Reshaping a nanobody against SdhE

SdhE is a small bacterial protein, here from Pseudomonadota, that helps attach the FAD cofactor to succinate dehydrogenase. The site in question spanned several helices, including the C-terminal one, and a neighboring loop.

The target sequence: MIKKMDAYRKKIIFRSNHRGIKEMDLILGNYAKNNVERMNDKELKMFDDLIDIPDPELFEWFSNRGTQDIPSKFKDLVNDILLKIVK

The starting binder, a nanobody of 115 residues: QVQLVESGGGLVQAGGSLRLSCAASGFTPPPLVMAWYRQAPGKEREWVAAIVVSNGVTKYADSVKGRFTISRDNAKNTVYLQMNSLKPEDTAVYYCYVYSGRDYWGQGTQVTVSA

Here is the predicted structure of the unmutated complex.
């Protein structure tokens, strides 16, 4: 598929690229641009929920500064985002 | 200051093994992701393997699954690539990669696999 993304996916990509912290902008923005179009509804809802979390809290999850309080529902998504930095 | 130092490259016969090391120093906080890439002559640099530093989760390119293993020494910020069952197609310069807020690249180490 390939054509026009729906408005929901466009909003998610926009929110991912317009964050209050530059590192979160880069990590989430690049991931969203490369992955949101092909997410199924369950994956998309999970990603939407992730990007609703405030950047200071997200930054702790994505920084290696010692937080391990990632909710279990987000652990796999956070790992996928991190692993796809190297793609 | 940040440094990435690769070692372990060399010449090996097909079917052989090599272990690459990459010592990462000067990262504060510690890296988020460490990885290996390789570049064969005349080809684009390609990703080989990655490890998430906080929990050890790994991912591999299909071409190396079952033959290569990425691992990390948590105490030393050192990542390894154990390469088994080497093929001539694995001949390349292997680069250490670290993500810690931005990309960091090592100088590369040559791996040559002779038929």
């Amino acid at each position: 598929m390939i054509k026009k993304m729906d408005a929901y996916r466009k909003k998610i990509i926009f929110r991912s690229n317009h964050r209050g912290i530059k590192e979160m902008d880069l990590i989430l923005g690049n991931y969203a641009k490369n992955n949101v179009e092909r997410m199924n509804d369950k994956e998309l809802k999970m990603f939407d929920d992730l990007i609703d979390i405030p950047d200071p809290e997200l930054f702790e999850w994505f920084s290696n500064r010692g937080t391990q309080d990632i909710p279990s529902k987000f652990k796999d998504l956070v790992n996928d985002i991190l692993l796809k930095i190297v793609k | 200051q940040v440094q990435l130092v690769e070692s372990g490259g060399g010449l090996v016969q097909a079917g052989g093994s090599l272990r690459l090391s990459c010592a990462a120093s000067g990262f504060t906080p510690p890296p988020l992701v460490m990885a290996w890439y390789r570049q064969a002559p005349g080809k684009e640099r390609e990703w080989v393997a990655a490890i998430v530093v906080s929990n050890g989760v790994t991912k591999y390119a299909d071409s190396v699954k079952g033959r290569f293993t990425i691992s990390r020494d948590n105490a030393k910020n050192t990542v390894y690539l154990q390469m088994n069952s080497l093929k001539p197609e694995d001949t390349a310069v292997y680069y250490c990669y670290v993500y810690s807020g931005r990309d960091y690249w090592g100088q590369g180490t040559q791996v040559t696999v002779s038929a």

All structures and binding outcomes here were predicted by a model, and none was measured. Numbering runs sequentially along each chain, without an antibody scheme. Each variant was built from and compared with the template, meaning the best design up to that point.

The first replacement was p.Val52Ile in CDR2, where valine rested against the target's Leu82 and Leu83. Versus the starting design, this variant was predicted to be the stronger binder, and it became the template. Isoleucine kept both leucines and also reached the target's Asn79, so its extra carbon probably filled spare room along the helix.

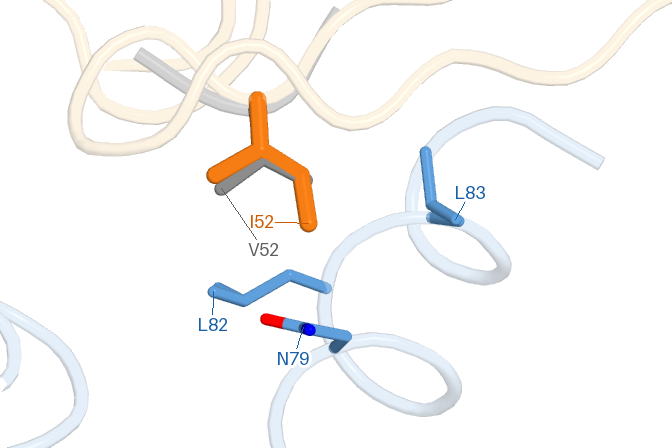
Close-up of p.Val52Ile with the target's Asn79, Leu82 and Leu83, showing the old side chain in gray, the new one in orange and target residues in blue. Only one of the repeated predictions is pictured each time, with dashes for its possible hydrogen bonds; only those that persist from model to model count as bonds in the text.

In CDR3, p.Tyr97Lys replaced a ring that lay against the target's Val86. The variant was predicted to be neither stronger nor weaker, and the template kept tyrosine. Lysine still touched Val86 and added a hydrogen bond to its backbone, which may have merely made up for the lost aromatic surface.

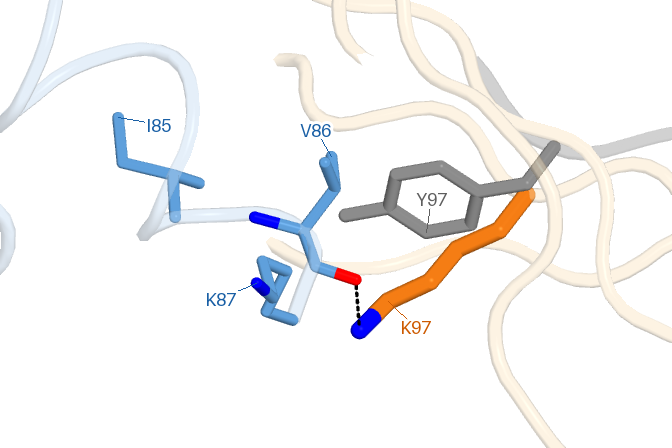
Close-up of p.Tyr97Lys with the target's Ile85, Val86 and Lys87.

The next variant combined p.Leu32Pro in CDR1 with p.Ser54Arg in CDR2. The leucine had contacted the target's Phe62 and Ser63, while the serine only grazed its Asn64. The result was a tighter binder in the model, and both replacements were carried forward. Pro32 lightly brushed the target's Phe62, Asn64 and Leu82, and Arg54 hydrogen-bonded to the backbone of its Glu60. Arginine's reach or proline's rigidity could have helped, but their effects were not separated.

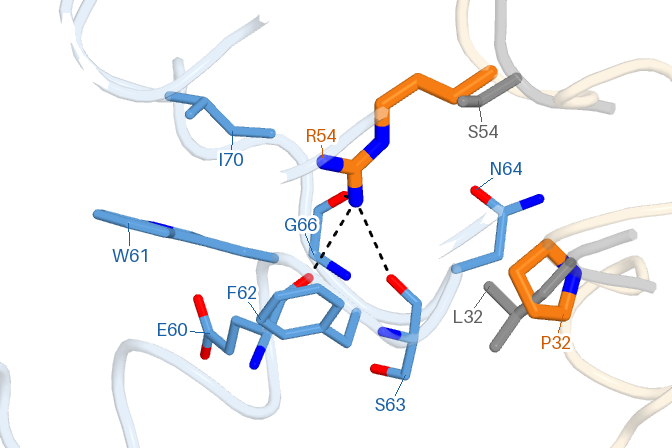
Close-up of p.Leu32Pro and p.Ser54Arg with the target's Glu60, Trp61, Phe62, Ser63, Asn64, Gly66 and Ile70.

Then p.Ile52Thr changed the residue lying against the target's Asn79, Leu82 and Leu83. After this replacement, the binder was expected to bind more loosely, so isoleucine stayed. Threonine touched the same residues, but it is smaller and carries a hydroxyl, probably a poorer match for the greasy leucines.

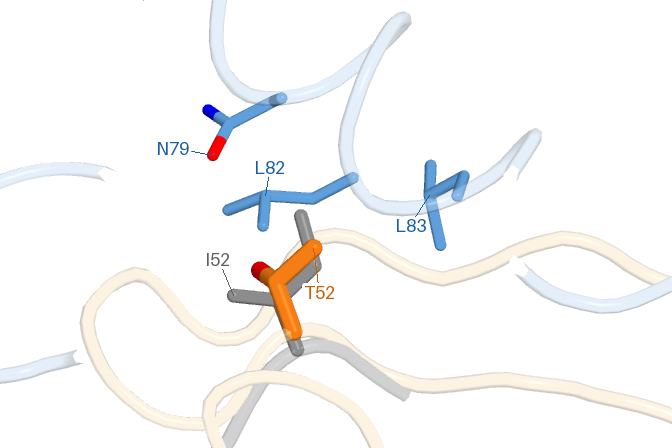
Close-up of p.Ile52Thr with the target's Asn79, Leu82 and Leu83.

Nearby in CDR2, p.Ala50Tyr replaced a methyl group that just skimmed the target's Leu83 and Val86. The variant's predicted affinity came out far behind the template's, and it was dropped. The model could not place this binder reliably, leaving no contacts to interpret. Possibly the gap was too narrow for a ring.

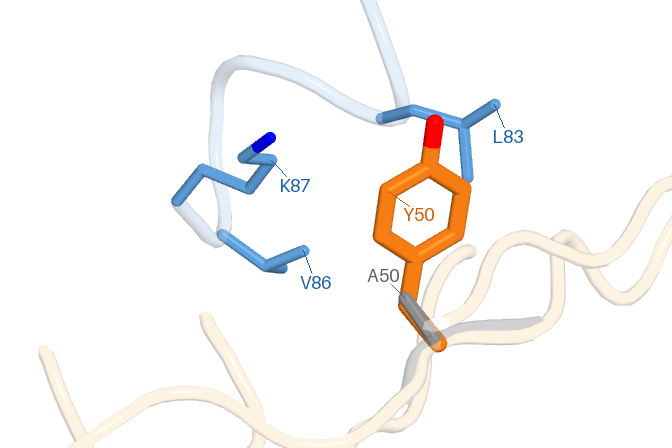
Close-up of p.Ala50Tyr, laid onto the template's pose, with the target's Leu83, Val86 and Lys87.

Another variant paired p.Ala50Thr, at that same light contact, with p.Asn55Gly, where the CDR2 asparagine hydrogen-bonded to the target's Asn79. Versus the template, it was predicted to be much the weaker binder, and neither replacement was kept. Thr50 pressed against the target's Leu83 and Val86, and the binder's Tyr37 gained contact with Val86, but Gly55 made no lasting contact. The lost hydrogen bond, a floppier loop or crowding by threonine could each have been responsible.

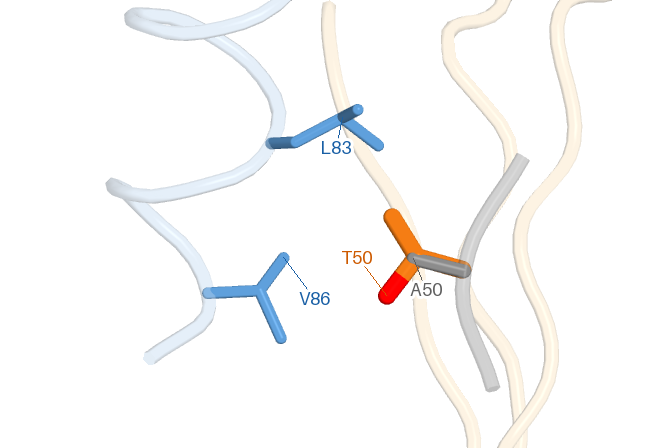
Close-up of p.Ala50Thr with the target's Leu83 and Val86.

In CDR1, p.Val33Tyr was made where valine sat against the target's Leu82 and Val86. Toward SdhE, this was a far weaker binder by prediction, and it was set aside. No trustworthy arrangement of the complex emerged. Tyrosine may have been too large to fit between the nanobody and the helix.

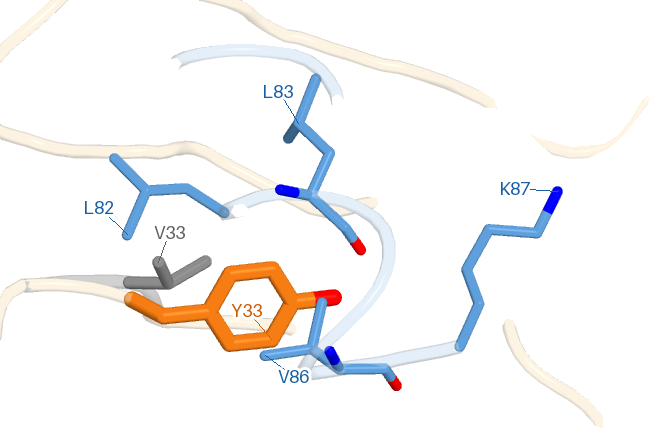
Close-up of p.Val33Tyr, laid onto the template's pose, with the target's Leu82, Leu83, Val86 and Lys87.

With p.Val33Lys, the same valine beside the target's Leu82 and Val86 became a flexible, charged residue. The resulting binder was modelled as much looser than the template, which kept valine. Its placement was again uncertain. Lysine is also longer than valine, and burying its charge among hydrophobic side chains would probably be costly.

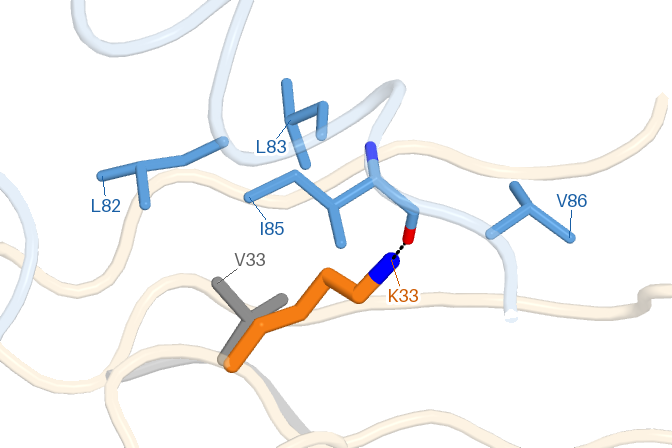
Close-up of p.Val33Lys with the target's Leu82, Leu83, Ile85 and Val86.

Elsewhere in CDR1, p.Pro29Asp replaced a proline touching the target's Asn64 and Arg65. Afterward the binder was expected to bind about as before, and the template was unchanged. Aspartate formed a salt bridge with Arg65 and lost Asn64, while the binder's Pro32, Trp47 and Arg54 picked up contacts. Salt bridges exposed to water often add little, which may have been the case here.

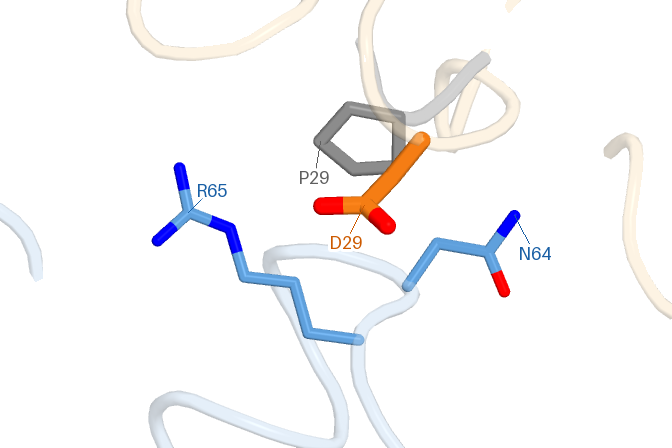
Close-up of p.Pro29Asp with the target's Asn64 and Arg65.

Next came p.Pro31Tyr in CDR1 together with p.Gly101Arg in CDR3. The proline's backbone had hydrogen-bonded to the target's Asn64, and the glycine had scarcely reached its Glu23. The variant's computed affinity came out ahead, and both replacements entered the template. Tyr31 kept the backbone bond and also leaned on Asn64, while Arg101 lay against Glu23 and formed a salt bridge with it. Either could have contributed. Neighboring contacts changed too: the binder's Pro30 traded a backbone bond to Asn64 for contact with the target's Phe59 and Ser63, Pro32 settled against the target's Leu82, and Ala35 lost the target's Val86.

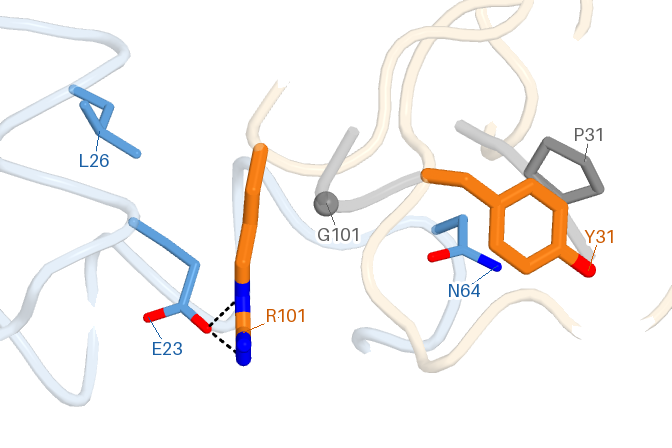
Close-up of p.Pro31Tyr and p.Gly101Arg with the target's Glu23, Leu26 and Asn64.

The CDR1 replacement p.Pro30Asn changed the proline now resting on the target's Glu23, Phe59 and Ser63. Versus the template, this variant was predicted to be the stronger binder, and it took over. Asparagine stayed against Ser63 and hydrogen-bonded to Glu23 and to the backbone of the target's Asn64. Unlike proline, it can donate hydrogen bonds, which probably suited this polar patch.

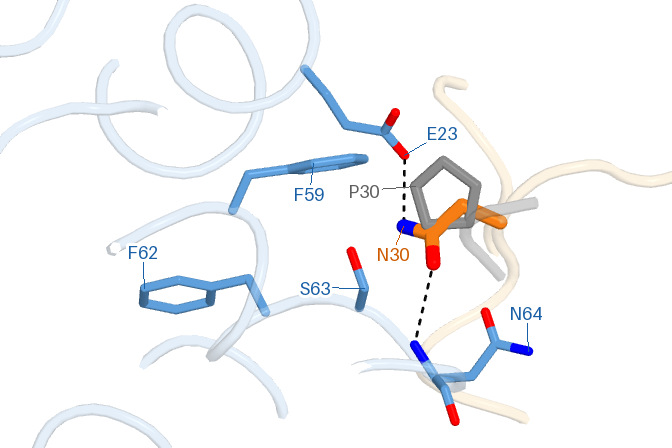
Close-up of p.Pro30Asn with the target's Glu23, Phe59, Phe62, Ser63 and Asn64.

In CDR3, p.Tyr99Arg replaced a ring spanning the target's Ile27 and Ile85. The variant was the weaker binder in the prediction, so tyrosine remained. Arginine kept only Ile85, and the binder's Trp47 lost contact with the target's Val86. A broad ring likely covered the isoleucines better than a slender, charged chain.

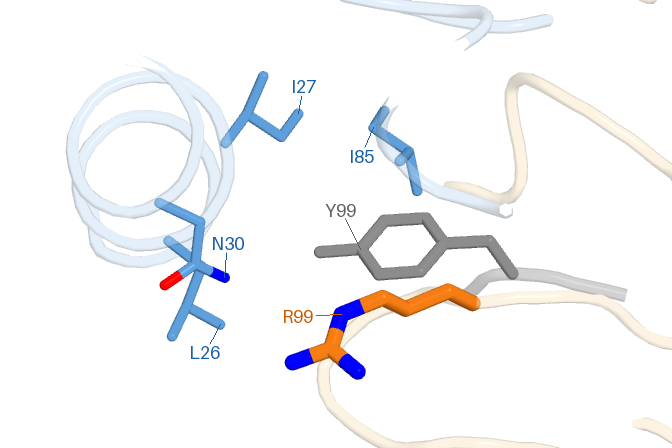
Close-up of p.Tyr99Arg with the target's Leu26, Ile27, Asn30 and Ile85.

The replacement p.Val33Tyr then returned on the updated template, where the valine contacted only the target's Leu82. The resulting binder was predicted to be far looser and was discarded. Once more it had no dependable position on SdhE, suggesting that the neighboring CDR1 changes had not made room.

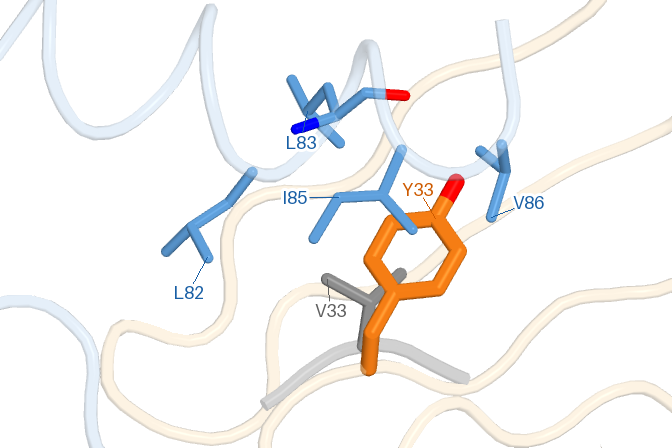
Close-up of p.Val33Tyr, laid onto the template's pose, with the target's Leu82, Leu83, Ile85 and Val86.

With p.Val33Phe, that valine against the target's Leu82 became a ring without a hydroxyl. After this replacement, the binder was expected to bind much more loosely, and valine stayed. The complex was again uncertain. Since phenylalanine is hydrophobic, size seemed the simplest explanation covering tyrosine, lysine and phenylalanine alike.

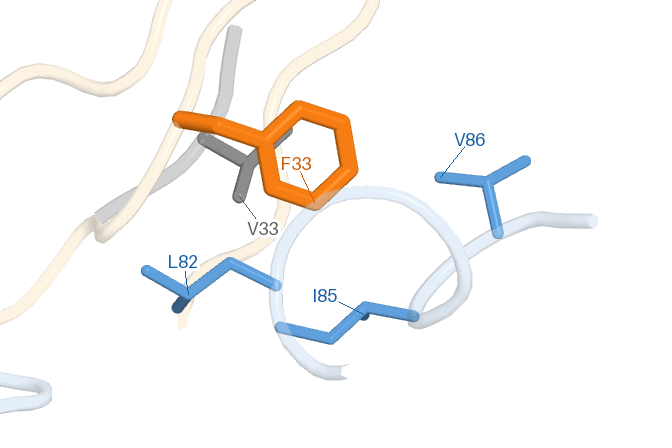
Close-up of p.Val33Phe with the target's Leu82, Ile85 and Val86.

Back in CDR2, p.Ile52Asn put an amide where isoleucine met the target's Asn79, Leu82 and Leu83. The variant's predicted affinity came out far behind, and it was not kept. Asparagine hydrogen-bonded to Asn79 but lost both leucines. The nanobody also shifted, and its Asn30 and Tyr31 lost contacts with the target's Ser63 and Asn64. Together with valine and threonine, this suggested that hydrophobic bulk at position 52 helped seat the whole binder.

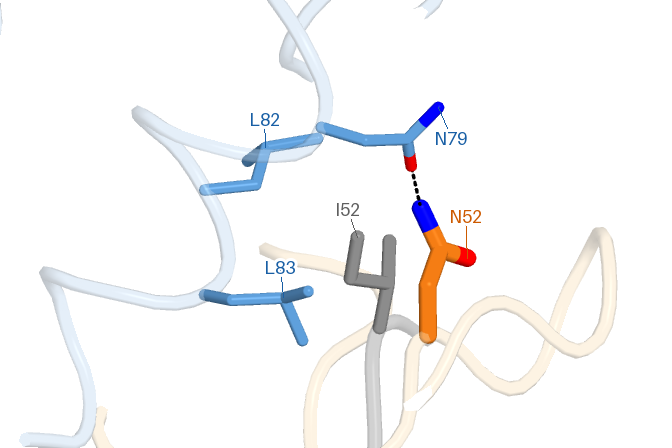
Close-up of p.Ile52Asn with the target's Asn79, Leu82 and Leu83.

In CDR1, p.Pro29Phe replaced a proline that by now only brushed the target's Asn64. Versus the template, this variant was predicted to be the stronger binder, and it became the new template. Phenylalanine merely grazed the target's Glu23, so the contacts did not explain the gain.

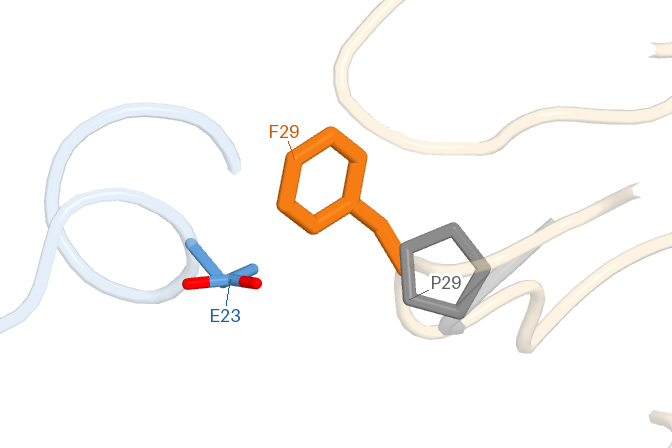
Close-up of p.Pro29Phe with the target's Glu23.

In CDR3, p.Arg101Asn replaced an arginine that stretched across the target's Lys22, Glu23 and Leu26 and made a salt bridge with Glu23. The variant was computed to be the weaker binder, so arginine stayed. Asparagine hardly reached Leu26, although the binder's Asn30 gained a hydrogen bond to Glu23. Arginine's length and charge therefore appeared to matter in their own right.

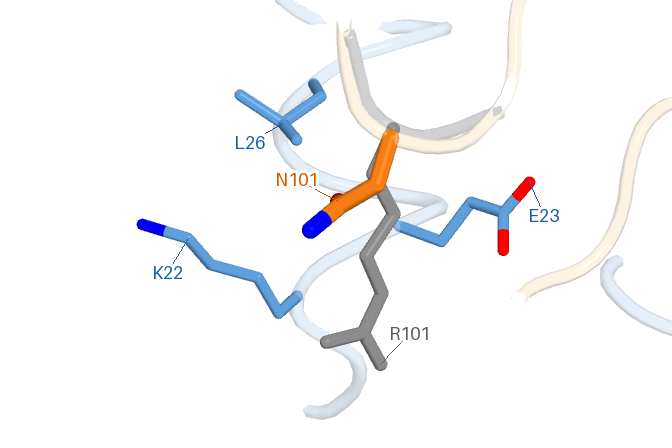
Close-up of p.Arg101Asn with the target's Lys22, Glu23 and Leu26.

The best design overall carried p.Pro29Phe, p.Pro30Asn, p.Pro31Tyr, p.Leu32Pro, p.Val52Ile, p.Ser54Arg and p.Gly101Arg. It was predicted to bind far better than the starting nanobody, with a confidently modelled interface.

Its sequence: QVQLVESGGGLVQAGGSLRLSCAASGFTFNYPVMAWYRQAPGKEREWVAAIIVRNGVTKYADSVKGRFTISRDNAKNTVYLQMNSLKPEDTAVYYCYVYSRRDYWGQGTQVTVSA

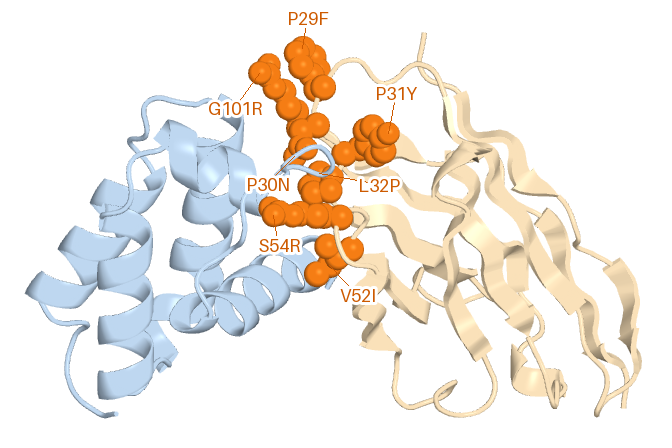
The whole final complex, with the target in pale blue, the binder in pale orange and side chains that differ from the start as orange spheres.

Along the target's Leu82, Leu83, Ile85 and Val86, the predictions favored closely fitted hydrophobic side chains: isoleucine at binder position 52, a compact valine at 33, and tyrosine at 99, reaching across to the target's Ile27. Position 97 accepted tyrosine or lysine. The binder's Ala50 and Asn55, the latter bonded to the target's Asn79, seemed best left alone, although Asn55 was never changed by itself.

Around that patch, the predictions favored polar groups able to reach a partner. The binder's Asn30 hydrogen-bonded to the target's Phe62, Ser63 and Asn64, and its Arg101 paired with the target's Glu23. Its Arg54 bonded to the target's backbone at Glu60, Trp61, Gly66 and Gln68, though, like Tyr31 and Pro32, it was never tested alone. Phenylalanine was preferred at binder position 29 for unclear reasons. The predictions argued against larger side chains at 33, a bulky ring at 50, polar ones at 52, arginine at 99 and a short, neutral residue at 101, and a new hydrogen bond or salt bridge was no guarantee of a gain.